The target is a Type I restriction enzyme R protein N-terminal domain-containing protein from Clostridium.

Target sequence: MSKELVKEKTLEFIKNELHFDETVVKDMPLKTYGLKTDDVADIIVEYHTDEEICPLIIVSCLSEDEEITEEALDKLMDLSDMTMAEYCIITNSKETQMYEYDGKENAYYLLNNLLTKEDIIEIMSEE

Starting binder sequence: NLHLGFATRFRKELLAFAEFLKANGFSDEQVYVIVNLFLEFRAWLRKDGPNAQKPTSKTRDRR

The two are predicted to dock like this:
């Protein structure tokens, strides 16, 4: 399965299973957030404040035959660092990993399950 | 659209820092450079600093 098919499946999964219907954008140039880079995210989940539109989740899609390597994770986390995203998802359709950034510890945590929109809203309301 | 009434991850404090810099006479371009350098510093601390850890070395249960 090609990267583009994985991306399409992942987009539908994020919408339907994680419940991020209208906030999910495919092939998002990071310049859109005012950054001086030519980088493009495979998928971004956005949220709105009263003042701005912010990245919530940065998603990296690999082809089905690619492994999720430390190099792939490092590239994904670089995008997350630049955009100040709260979560990362990386997938090749056979395996999907979700990471949470903890600003107090300055660390990414691998989550034991994928979070829905409702899960994230609850977490953020507690913090 | 997903609406949150408050910015997450220390974004609010960082935005406040940017406003503080502007109030102290820094141009928009200077503020951009300073803020991005700070973000680069935090990434460096995480990846290469004295307490650096591999991304997959930490796990969290959110349920």

All structures and outcomes here are computed predictions, and none has been confirmed by experiment.

## Candidate 1: F10->E

The F10->E variant's predicted grip on the target is tighter than the starting design's, making it the current lead. Both side chains rest against target M84 from helix 1, so that contact does not explain the gain. Elsewhere, binder N36 acquires a hydrogen bond to the backbone of target K36 as binder Y32 loses one.

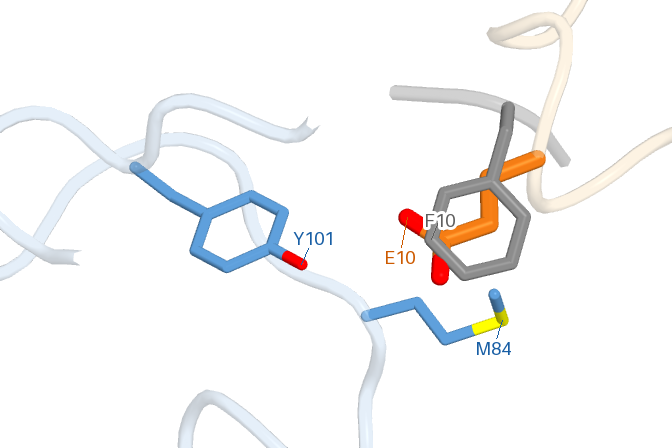
F10->E beside target M84 and Y101, with the old side chain gray, the new one orange and target residues blue. In every panel, a dashed line is a polar contact in that particular model; the description keeps to bonds found in a majority of the models.

## Candidate 2: T8->M

The binding prediction for T8->M is a loss, so threonine stays. Either helix 1 residue lies against target E86, but binder E10 and R42 lose contact with target M84, which may account for the cost.

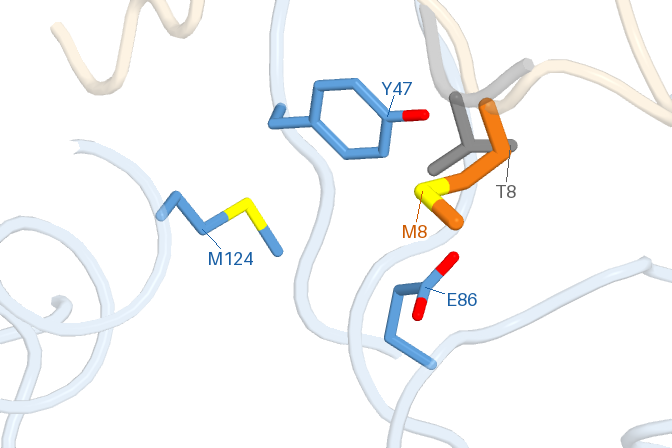
T8->M with target Y47, E86 and M124.

## Candidate 3: Y32->V

With Y32->V, the binder is expected to bind more weakly than the current lead. The helix 2 tyrosine leans on target K36, whereas valine only grazes target G34. Binder N36 also loses its hydrogen bond to target K36, suggesting that the larger ring supports this patch.

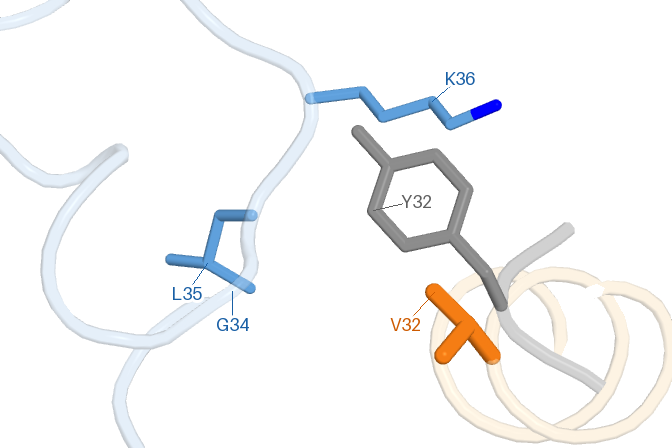
Y32->V with target G34, L35 and K36.

## Candidate 4: V33->D/A43->V

V33->D/A43->V leaves the modelled hold on the target tighter, and both helix 2 replacements are carried forward. Position 33, previously without a stable partner, now forms a salt bridge with target K36. Valine at 43 extends alanine's contact with target D81 to D78. Charge pairing and fuller packing are both plausible causes, but their effects cannot be separated.

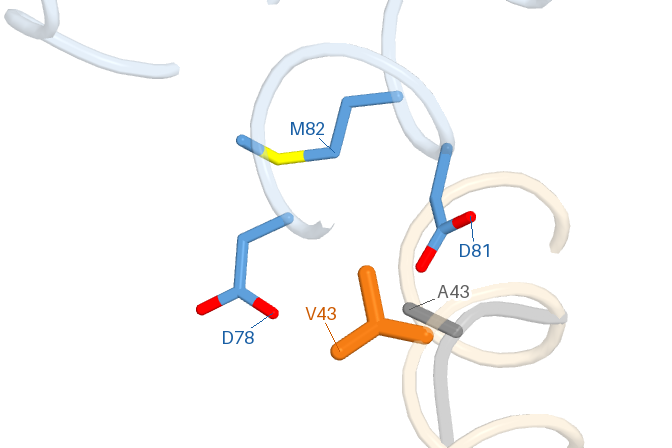
A43->V with target D78, D81 and M82.

## Candidate 5: R46->Y

The predicted binding of R46->Y is judged far worse than that of the current lead. The helix 2 arginine forms salt bridges with target D74, D78 and D81 and lies against M77 and Y108. The variant cannot be placed reliably, probably because a neutral ring is unable to balance this acidic cluster.

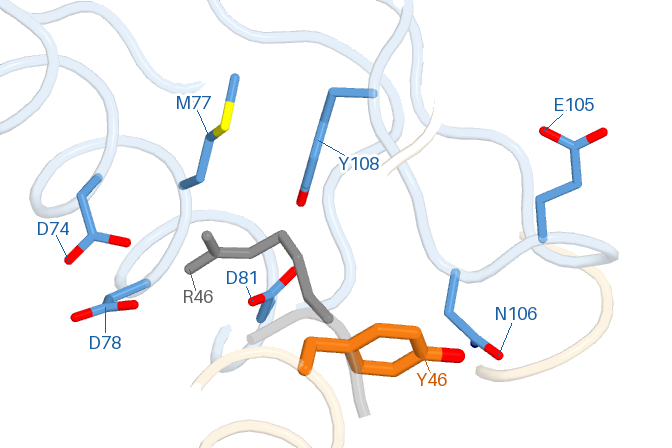
R46->Y laid onto the earlier design's pose, with target D74, M77, D78, D81 and Y108.

## Candidate 6: L2->R/N36->Q

As a variant of the current lead, L2->R/N36->Q is predicted to bind about equally well, and is not adopted. In the binder's N-terminal loop, position 2 exchanges target Y47, H48 and I121 for E127. New backbone hydrogen bonds from binder F6 and A7 to target E86 may offset the losses. In helix 2, glutamine preserves asparagine's bonds to the backbone of target G34 and K36.

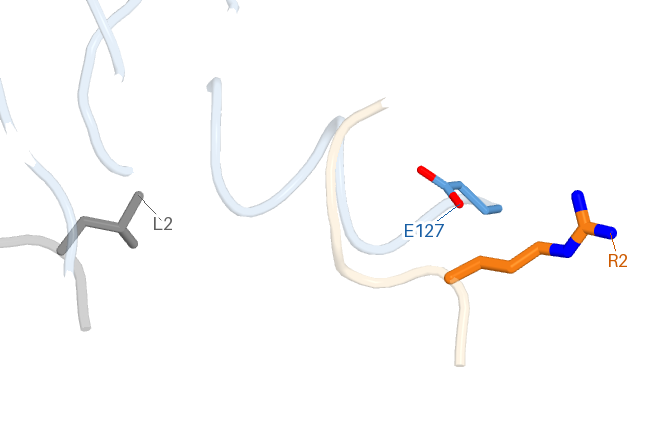
L2->R near target E127, with the old binder laid onto the new pose.

## Candidate 7: L2->N

The L2->N variant's computed grip is about as tight as before, and leucine stays. Asparagine gives up the contacts with target Y47, H48 and I121 without finding a lasting alternative, which suggests that this loop position contributes little.

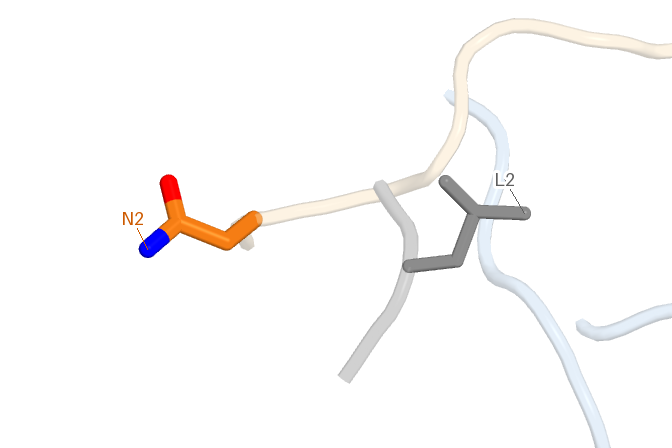
L2->N, with the old binder laid onto the new pose and no target residue close enough to draw.

## Candidate 8: T8->M

On the current lead, the binding prediction for T8->M is a gain, and methionine is kept. Its long, nonpolar side chain lies against target Y47 and M124 as well as E86. The binder backbone at positions 6 to 8 now hydrogen-bonds to target E86, while binder L2 lets go of its partners. The same replacement was unfavorable before D33 and V43 entered the binder, so its value appears to depend on the surrounding design.

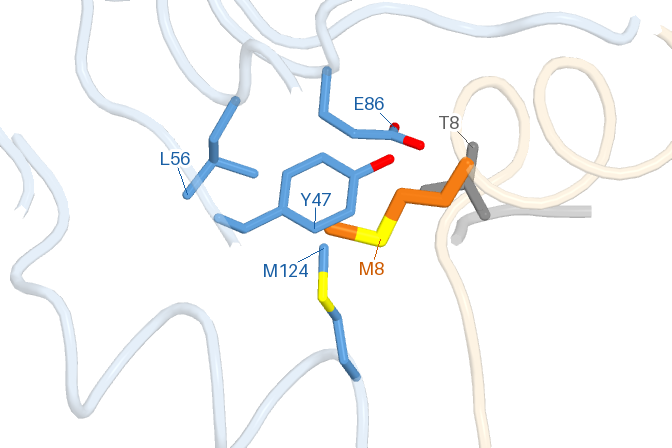
T8->M with target Y47, L56, E86 and M124.

## Candidate 9: H3->N/F6->S/T56->G

H3->N/F6->S/T56->G tightens the predicted hold and becomes the current lead. Loop position 3 moves from target M124 to E127, and loop position 56 remains marginal. In helix 1, the small, polar serine hydrogen-bonds to the backbone of target G103 and touches Y101, while binder E10 trades target M84 for a hydrogen bond to Y101. This network may explain the gain, although no single replacement can be credited.

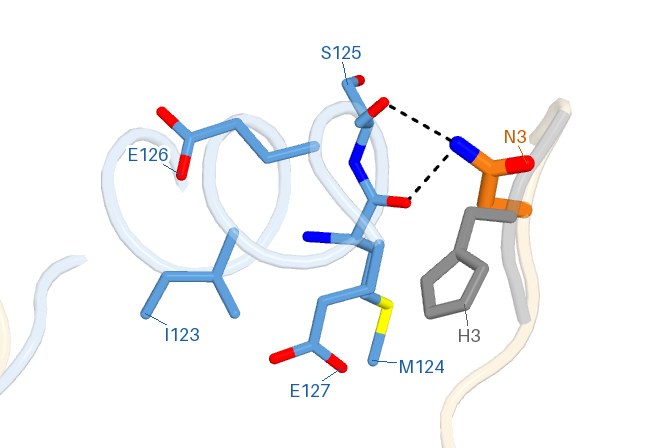
H3->N with target residues I123 to E127.

## Candidate 10: S6->Y/L15->R/N36->Q

The modelled binding of S6->Y/L15->R/N36->Q is judged roughly equivalent, so the current lead stands. In helix 1, tyrosine spreads across target residues Y101 to K104 but lacks serine's bond to G103, and arginine adds a salt bridge with target E52. Glutamine at 36 retains the existing contacts. The added contact brings no evident net benefit.

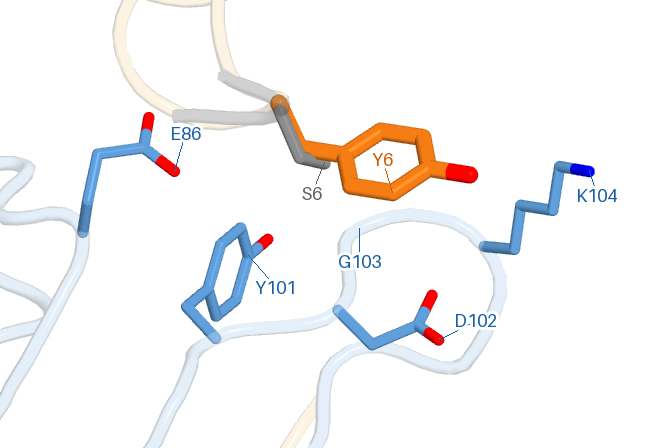
S6->Y with target E86 and Y101 to K104.

## Candidate 11: A7->K/L15->E/R62->Q

A7->K/L15->E/R62->Q is predicted to be a far weaker binder than the current lead. In helix 1, lysine gains a salt bridge with target D81, but glutamate brings a like charge near target E52, and binder E10 loses target Y101. In the C-terminal loop, glutamine forfeits arginine's salt bridges with target E100 and E127. Any of these disruptions could outweigh the new contacts.

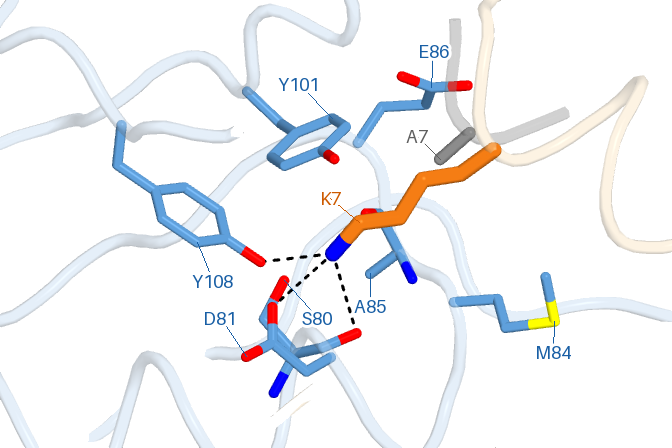
A7->K with target D81, M84, E86, Y101 and Y108.

## Candidate 12: S6->Q

The S6->Q variant's expected grip is essentially unchanged, and serine remains. Glutamine keeps the same interactions with target E86, Y101 and G103 and also reaches D102, suggesting that this helix 1 site has room for a longer polar residue.

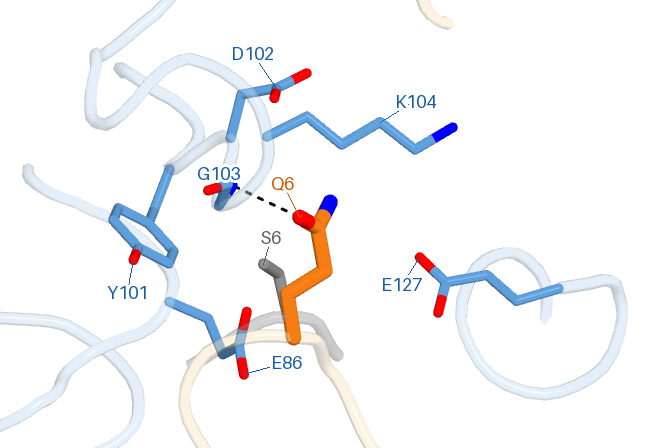
S6->Q with target E86, Y101, D102 and G103.

## Candidate 13: V43->H

The computed binding result for V43->H is a loss. Like valine, histidine sits against target D78 and D81, but its helix 2 neighbor R42 no longer lies against target D81. The bulkier ring may disturb the local fit.

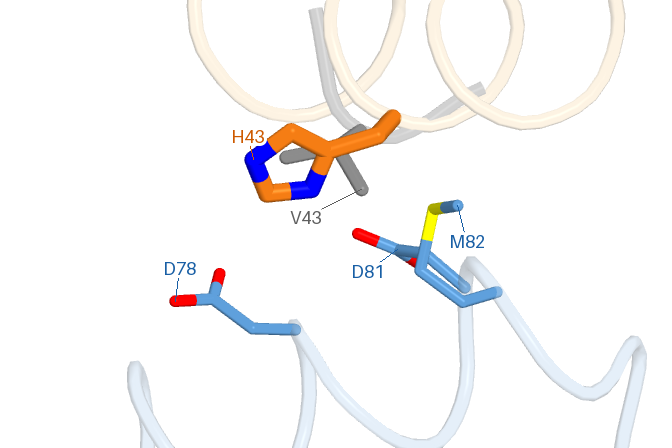
V43->H with target D78, D81 and M82.

## Candidate 14: E10->N

With E10->N, the binder is predicted to bind far more weakly than the current lead. The shorter, neutral asparagine loses the hydrogen bond to target Y101 and only brushes M84. Binder S6 and A7 also lose their backbone bonds to target E86, implying that glutamate helps seat the start of helix 1.

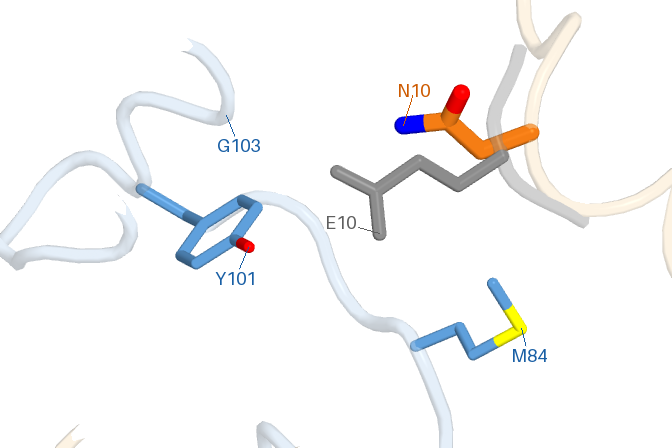
E10->N with target M84, Y101 and G103.

## Candidate 15: R11->Y/R46->M/R60->Q

R11->Y/R46->M/R60->Q leaves the modelled hold far looser, with no dependable placement of the binder. In the current lead, R11 in helix 1 pairs with target E52, R46 with the target's aspartate cluster, and R60 in the binder's strand with target E100 and D102. Removing these charge pairs probably explains the decline, though the share of each is unknown.

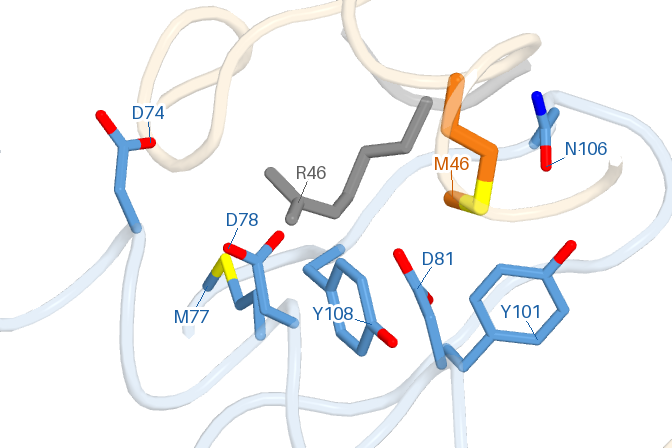
R46->M with target D74, M77, D78, D81 and Y108.

## Candidate 16: R11->L/R42->Y/P55->L

The predicted binding of R11->L/R42->Y/P55->L is judged far worse, and its bound arrangement is uncertain. Leucine cannot reproduce the salt bridge from binder R11 to target E52. In the current lead, R42 in helix 2 hydrogen-bonds to target Y101 and the D81 backbone, and binder loop residue P55 nestles against target L73, D74 and M77. Altered polarity and shape may both contribute.

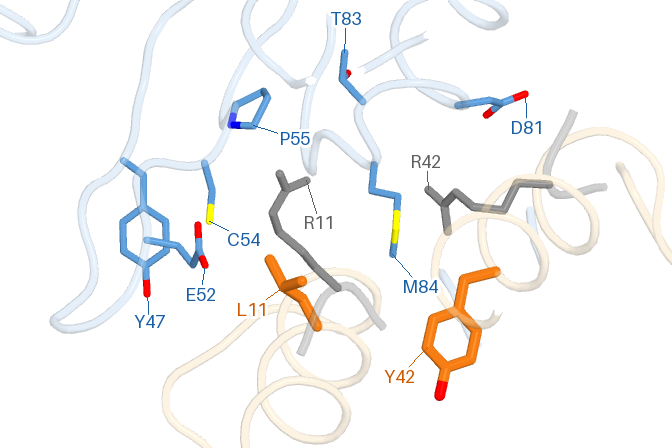
R11->L/R42->Y with target E52, C54, D81, T83 and M84.

## Candidate 17: S6->M/E10->K/N36->S

S6->M/E10->K/N36->S is expected to be a far weaker binder than the current lead. Methionine finds no stable partner, lysine shifts from target Y101 to G103, and serine lacks asparagine's bonds to the backbone of target G34 and K36. Helix 1 again loses backbone bonds to target E86. This resembles E10->N, although the charge reversal is not tested alone.

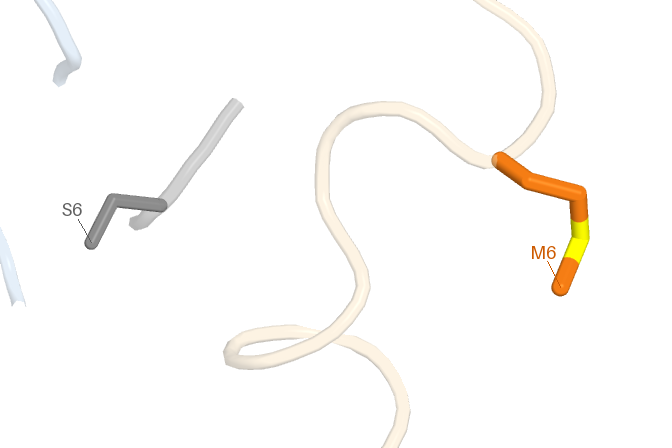
S6->M, with the old binder laid onto the new pose and no target residue close enough to draw.

## What the predictions favor

The best design is candidate 9, which carries H3->N/F6->S/T8->M/F10->E/V33->D/A43->V/T56->G and is predicted to bind far better than the start.

Final binder sequence: NLNLGSAMRERKELLAFAEFLKANGFSDEQVYDIVNLFLEFRVWLRKDGPNAQKPGSKTRDRR

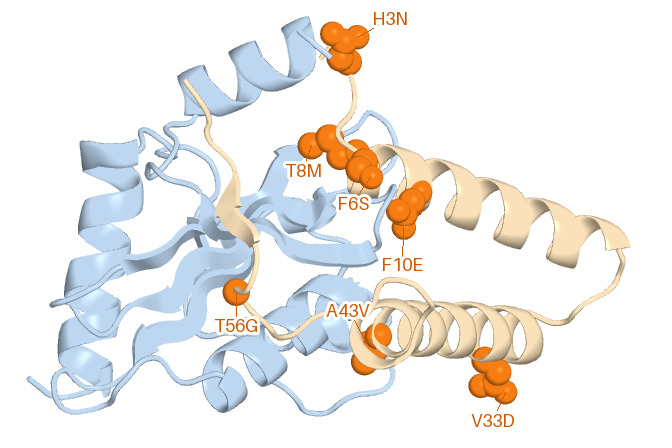
The final complex, with the target pale blue, the binder pale orange and side chains that differ from the start as orange spheres.

The predictions favor arginines facing the target's acidic patches. The clearest case is binder R46 against target D74, D78 and D81. Binder R11, R60 and R62 also form salt bridges, but their importance, like that of R42 and P55, is inferred only from combined replacements.

In helix 1, the favored binder has glutamate at 10 for target Y101, a polar serine or glutamine at 6 for target G103 and, given D33 and V43, methionine at 8 for target Y47 and M124. In helix 2, it surrounds target K36 with tyrosine at 32, aspartate at 33 and an amide at 36, and keeps a compact valine at 43. Binder position 2 appears tolerant.

The predictions argue against removing the interface arginines, replacing binder E10 with asparagine, trimming position 32 to valine or enlarging 43 to histidine. More tentatively, they also disfavor lysine at 10 and an acidic side chain beside target E52.